The target is a multidrug transporter from Bacillota, or possibly one domain of it.

Target sequence: MEDGRFTKQDWKLFKEKLSGWQEAYMDKLNREYMEILNGEGNPSDKFWHLEKRIKTDKRSPGVQLQLTRTDMVWNIIALINNEVISLEDLNGFSDTLKETVDRILA

The site combines helical target residues (W11, K15, E16, L18, S19, Q22, E23, M26 and R69) with a loop running from V63 to T68.

The starting design is a 63-residue minibinder: LTIDPDDTAEELRRKVADALYREYGVPPEDVDLDDEIDVSVVARNYPGLWYYLQRLRAALARQ

Here is the predicted structure of the unmutated complex.
């Protein structure tokens, strides 16, 4: 059995799940932005705080990442380290991928 | 990346695939621009291409 077959299946599944993970993460971010705007302070301070947050947050893998098959495992590690997903979100991926992720995180 | 209003879906796919590879380093074999899931995830992760990918998504929805 070719190892590339498990990797291709994992890659297909990653593309299928990524949209939901990123949408859920950005929903959380949008709620935090609403709290900035609803909070105490001058309107201008809130405006520039929000701009700074968006500028920083768009660098998160929960917002955008380099979508290549080669980077898939490192993207999963980054998603976990940034608390976009957890290990439980890897249900359905191959045992090889899950073991690899566990080993790197150890 | 220049999009002509008269581009067919096929021409648009080629232009977007070329931009993904040349400008963003995405190998053509990693994404299938005939697949609505792939087009959607690419649009989300490459906002500089968002406008062009929305046209492609509309073309796919007509099938």
């Amino acid at each position: 059995m070719e190892d590339g077959r498990f990797t291709k299946q994992d890659w297909k599944l990653f593309k299928e799940k990524l949209s939901g993970w990123q949408e859920a993460y950005m929903d959380k971010l949008n709620r935090e932005y609403m709290e900035i705007l609803n909070g105490e302070g001058n309107p201008s301070d809130k405006f520039w705080h929000l701009e700074k947050r968006i500028k920083t947050d768009k660098r998160s893998p929960g917002v955008q990442l380099q979508l290549t098959r080669t980077d898939m495992v490192w993207n999963i590690i980054a998603l976990i380290n940034n608390e976009v997903i957890s290990l439980e979100d890897l249900n359905g991926f191959s045992d090889t991928l899950k073991e690899t992720v566990d080993r790197i995180l150890a | 990346l220049t999009i002509d209003p008269d581009d067919t879906a096929e021409e648009l796919r080629r232009k977007v695939a070329d931009a993904l590879y040349r400008e963003y380093g995405v190998p053509p074999e990693d994404v299938d621009l005939d697949d609505e899931i792939d087009v959607s995830v690419v649009a989300r992760n490459y906002p500089g291409l968002w406008y062009y990918l929305q046209r492609l998504r509309a073309a796919l929805a007509r099938q």

All structures and outcomes here are computed predictions, untested by experiment. Every replacement is made in the binder, and each step is compared with the working design, the best so far.

## Step 1

Problem: How does the I37->N + V41->L + W50->Y variant bind compared with the starting design?

Solution: It is predicted to bind more tightly and becomes the working design. I37 rested against target E16, whereas N37 hydrogen-bonds to S19 and the K15 backbone. The longer L41 keeps target L18 and L67 and also reaches K15 and S19. Binder R44 releases S19, and position 50 makes no lasting contact. Either helix 2 replacement could explain the gain.

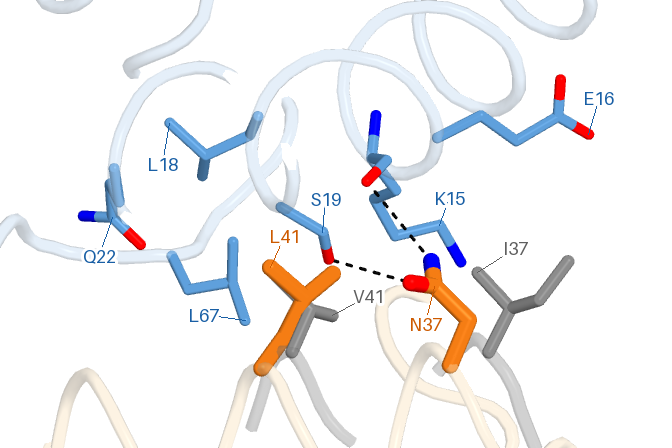
V41->L and I37->N near target K15, S19 and L67, with old side chains gray, new ones orange and target residues blue. Only one of the repeated predictions is pictured each time, with dashes for its possible hydrogen bonds; the text follows the consensus of the predictions, so the two can differ.

## Step 2

Problem: Is D30->L + L41->E + R44->S expected to keep, gain or lose binding?

Solution: It is likely to lose much of its binding. No reliable complex emerges. Previously, D30 lay against target W11, T68 and R69, and R44 formed a salt bridge with E23. Losing that bridge and placing a charge beside target L18 and L67 are plausible costs.

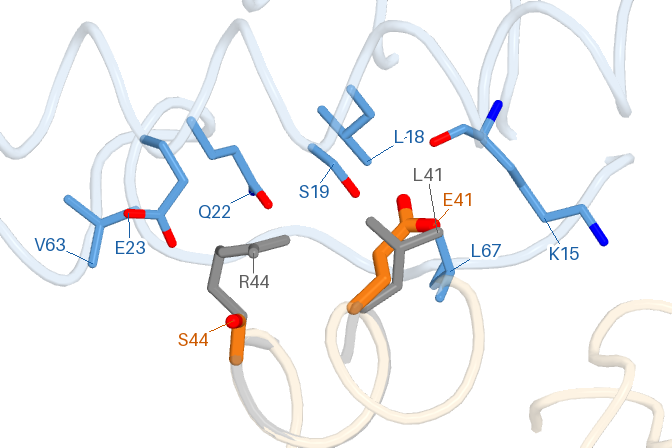
R44->S and L41->E, overlaid on the earlier pose, near target L18, E23 and L67.

## Step 3

Problem: Does D30->N + N37->Q + D38->N gain or lose affinity?

Solution: Predicted affinity falls sharply. The binding arrangement is uncertain, but two negative charges disappear, including D38's, which paired with target K15. Glutamine may also be too long for N37's hydrogen bonds.

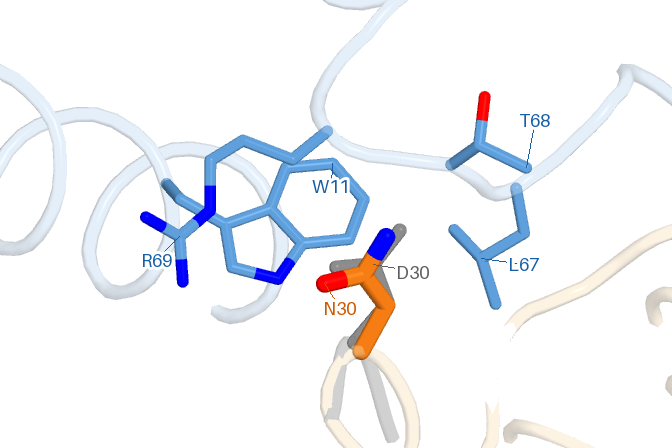
D30->N, overlaid on the earlier pose, near target W11, T68 and R69.

## Step 4

Problem: Does D4->E + V31->I + Y52->A favour or disfavour binding?

Solution: It favours predicted binding, and all three replacements carry forward. In the binder's loop, V31 only grazed target K15 and L67, while the larger I31 settles against L67. That hydrophobic contact may explain the gain, since positions 4 and 52 make no steady contact.

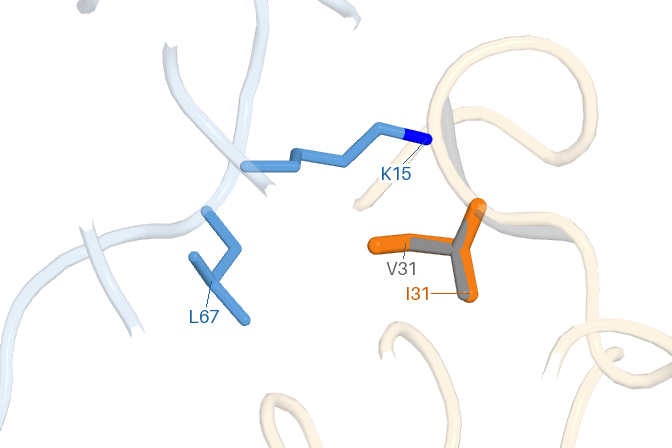
V31->I beside target K15 and L67.

## Step 5

Problem: How does V16->I + G48->P + R57->D bind relative to the working design?

Solution: Modelled binding is about the same, so the working design stays. These positions in helices 1 and 3 have no lasting hold on the target, before or after.

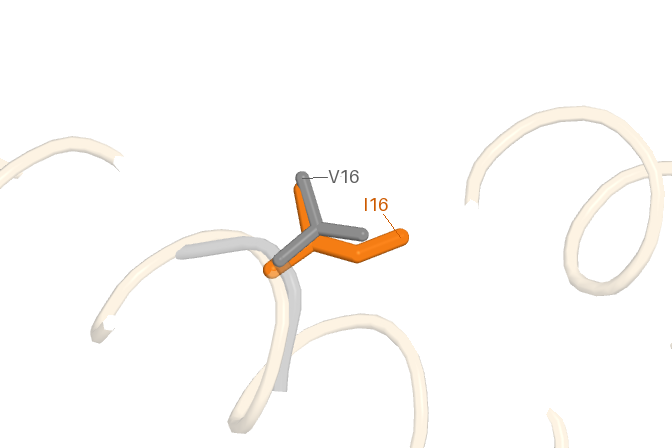
V16->I, with no target residue close enough to draw.

## Step 6

Problem: Should V26->I + D32->E + D38->A keep, gain or lose binding?

Solution: A large loss is expected. A38 cannot form D38's salt bridge to target K15, a likely cause, and E32 loses a faint K15 contact. I26 still meets target T68, but binder P27 leaves it. N37's hydrogen bonds also vanish, although R44 regains target S19.

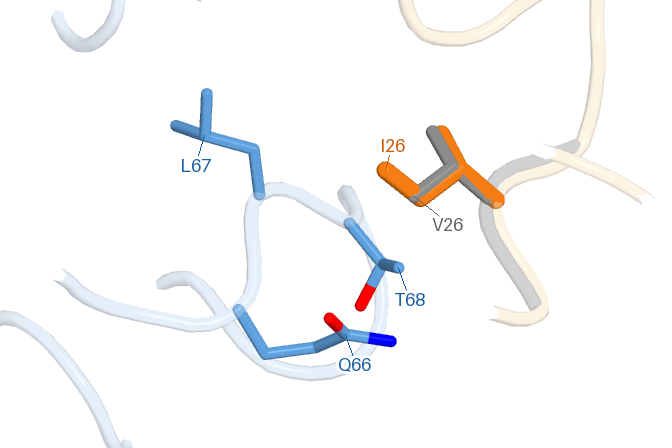
V26->I near target Q66, L67 and T68.

## Step 7

Problem: What happens to affinity with Y24->T + N37->T + N45->Q?

Solution: Computed affinity drops steeply. T24 and Q45 preserve their predecessors' contacts, but T37 loses both hydrogen bonds, perhaps because threonine reaches less far. Binder R44 trades packing on target Q22 and M26 for a bond to S19, and Y46 stops packing against L67.

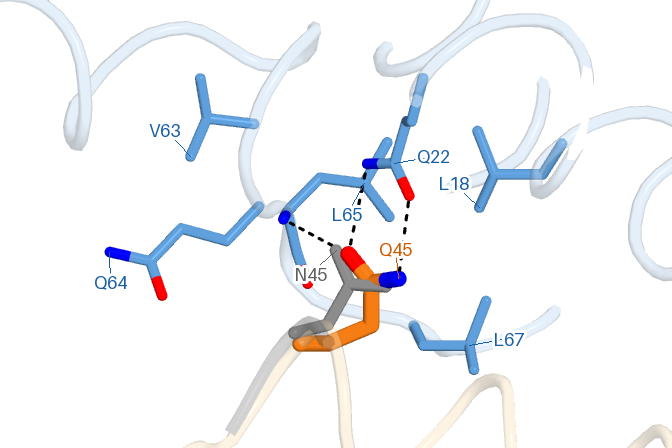
N45->Q near target Q22, L65 and L67.

## Step 8

Problem: Is binding favoured by V26->I + D30->Q + V42->M?

Solution: It is strongly disfavoured in the prediction. Q30 keeps the backbone hydrogen bonds but loses target T68, from which I26 and P27 also withdraw. M42 gains target L67 as I31 loses it, and L41 leaves S19. The larger side chains may unseat the binder's loop.

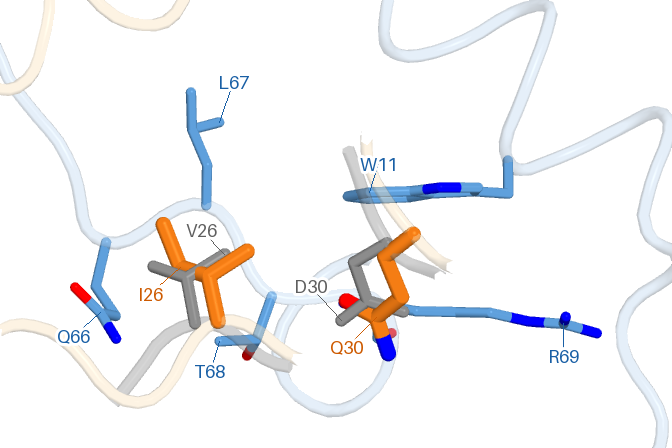
D30->Q and V26->I near target W11, T68 and R69.

## Step 9

Problem: How tightly does I31->L + D38->Y + L41->K bind compared with the working design?

Solution: It is predicted to bind far more weakly. No dependable structure results. Tyrosine removes the charge that paired with target K15, and lysine at 41 could repel K15 while suiting hydrophobic L18 poorly.

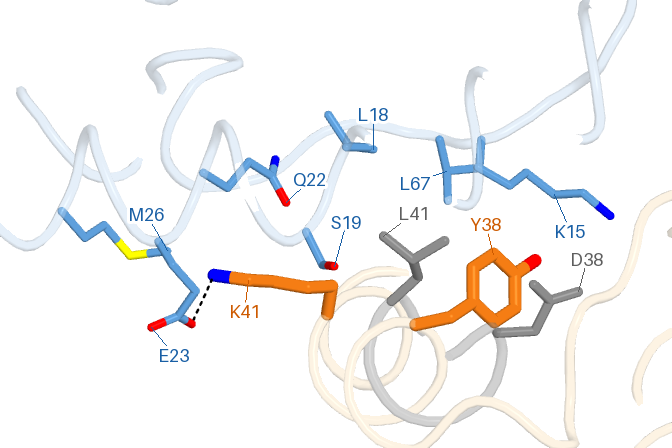
L41->K and D38->Y near target K15, L18 and S19.

## Step 10

Problem: Will E10->D + D34->N + G48->P keep, gain or lose binding?

Solution: It is likely to keep it, and the working design is unchanged. Neither the old nor the new side chains steadily engage the target, which fits the neutral result.

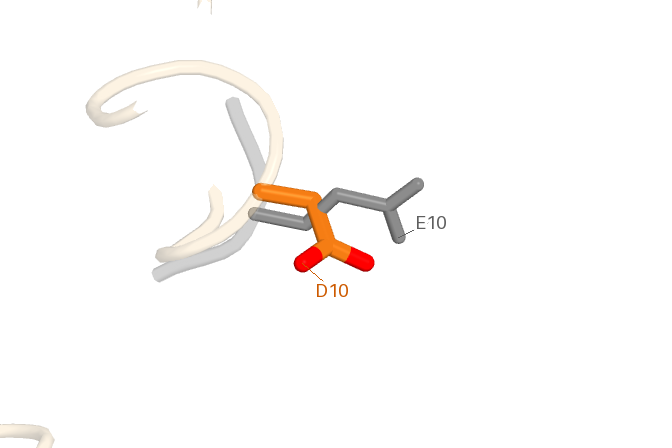
E10->D, with no target residue near enough to show.

## Step 11

Problem: Does affinity rise or fall with Y24->L + I31->Y + N45->T?

Solution: Predicted affinity falls a long way. The model cannot place the binder with confidence. Threonine may miss N45's hydrogen bonds to target Q22 and the L65 backbone, and tyrosine may be too bulky where I31 met L67.

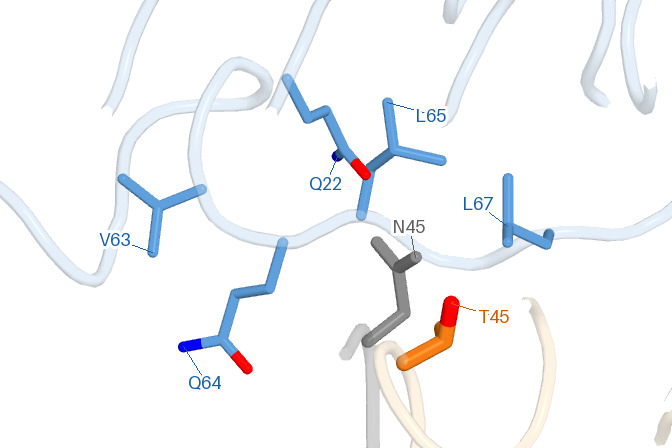
N45->T near target Q22, L65 and L67.

## Step 12

Problem: Does N37->L + L41->F + Y46->F help or hinder binding?

Solution: It greatly hinders modelled binding. No trustworthy arrangement is found. Leucine lacks N37's hydrogen-bonding amide, and phenylalanine lacks the hydroxyl of Y46, which bonded to target Q66 and the L67 backbone. F41 may also crowd target L18.

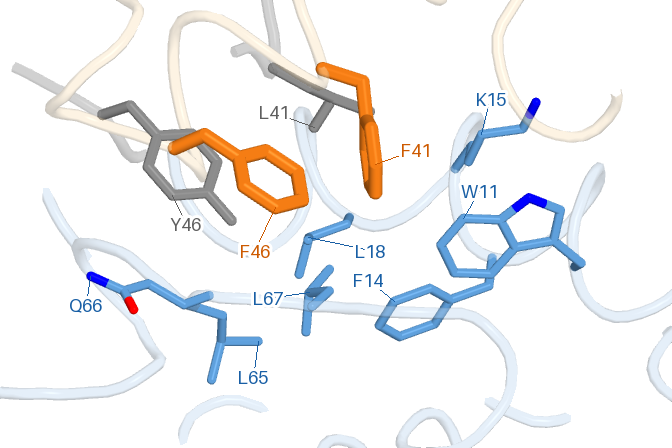
L41->F and Y46->F near target L18, Q66 and L67.

## Step 13

Problem: How does I31->S + R44->D + N45->S compare with the working design?

Solution: Much weaker binding is predicted. The complex is uncertain, but aspartate would put a negative charge near target E23, formerly R44's partner. The small serines probably cannot cover target L67 as I31 and N45 did.

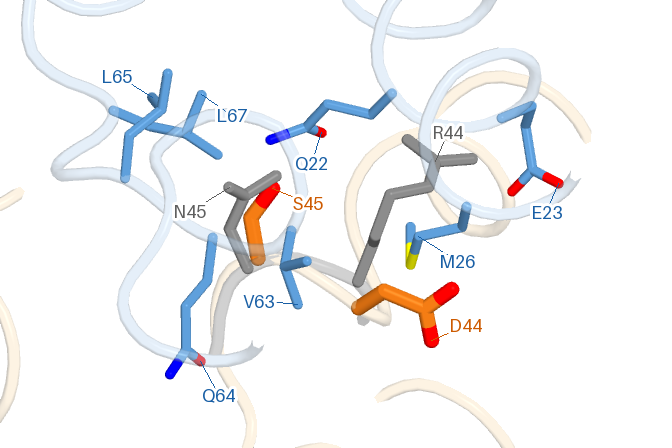
R44->D and N45->S, overlaid on the earlier pose, near target Q22, E23 and L67.

## Step 14

Problem: Is V26->A + R44->H + Y46->D likely to keep, gain or lose binding?

Solution: It is expected to lose heavily. All three side chains are shorter, which may explain their lost grip. A26 leaves target T68, H44 merely brushes V63 instead of pairing with E23, and D46 loses Q66 and L67. A new salt bridge from binder D30 to target R69 does not compensate.

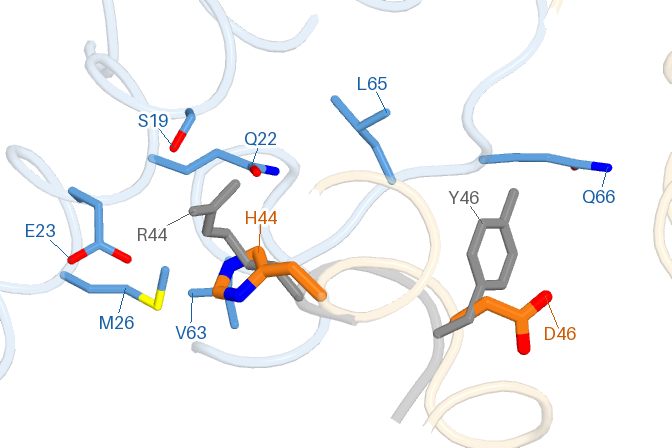
R44->H and Y46->D near target E23, V63 and Q66.

## Step 15

Problem: Does Y24->Q + R44->Y + N45->M gain or lose affinity?

Solution: It loses a great deal of predicted affinity. Q24 keeps the backbone hydrogen bond to target Q66. Y44 retains only target M26, and M45 exchanges two hydrogen bonds for packing against L18, Q64 and L65. Nonpolar contact seems a poor substitute for polar pairing here.

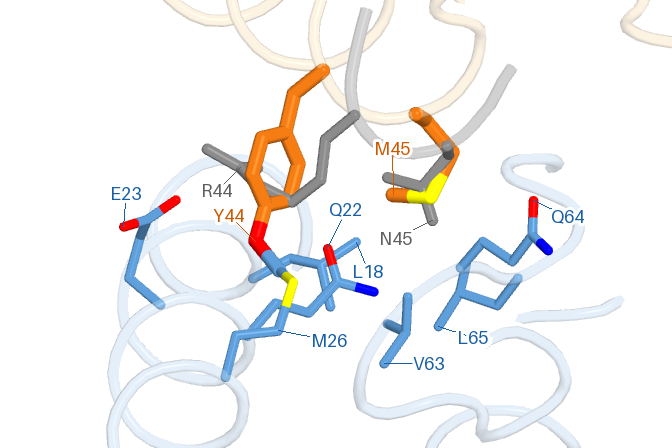
R44->Y and N45->M near target Q22, E23, M26 and L65.

## Step 16

Problem: Does V16->I + Y51->D + L53->A favour or disfavour binding?

Solution: It favours computed binding, and this variant becomes the working design. None of these positions in helices 1 and 3 steadily touches the target before or after, so their contacts do not explain the gain.

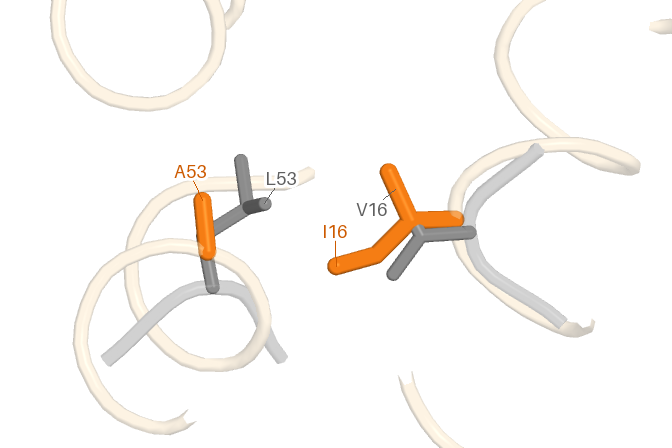
V16->I and L53->A, with no target residue close enough to draw.

## Step 17

Problem: How does I31->T + D38->Y + N45->R bind relative to the working design?

Solution: It is predicted to bind far less tightly. No reliable placement emerges. Threonine offers target L67 less hydrophobic surface, tyrosine removes the salt bridge to K15, and arginine may be too long for N45's place between Q22 and the target loop.

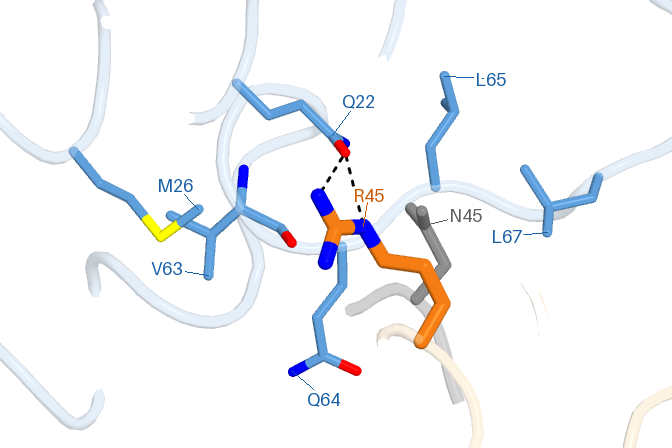
N45->R near target Q22, Q64 and L65.

## The resulting design

The best design combines steps 1, 4 and 16. It has a confidently modelled interface and is predicted to bind far better than the start.

Final sequence: LTIEPDDTAEELRRKIADALYREYGVPPEDIDLDDENDVSLVARNYPGLYDAAQRLRAALARQ

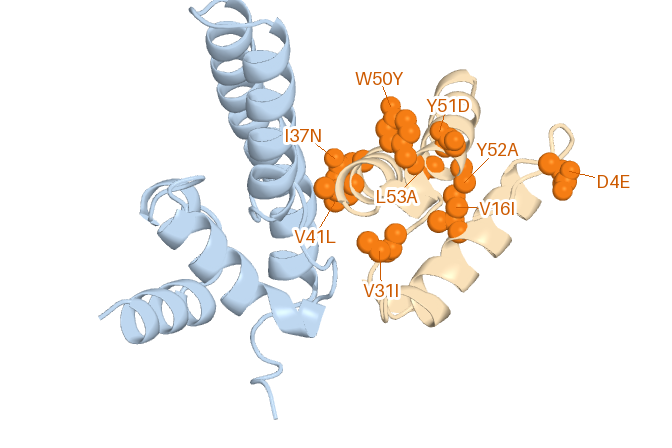
The whole final complex, with the target pale blue, the binder pale orange and side chains that differ from the start as orange spheres.

## What the target wants

Because replacements came in threes, single-position preferences are inferences. On the binder's helix 2, the predictions favour asparagine at 37 for target S19 and the K15 backbone, aspartate at 38 for K15's charge, and leucine at 41 against L18. They also favour arginine at 44 for target E23 and asparagine at 45 for Q22 and the L65 backbone, followed by tyrosine at 46 for Q66 and L67.

In the binder's loop, they favour compact V26 and P27 against target T68, aspartate at 30 between W11 and R69, and isoleucine at 31 against L67. Binder Y24 bonds to target Q66 through its backbone, a bond that threonine and glutamine also preserve.

The predictions argue against removing either salt bridge, putting a charge or an aromatic ring at 41, resizing the side chains at 26 and 30, or trading hydrogen-bonding groups for hydrophobic bulk. The positions tried away from the interface appear much more tolerant.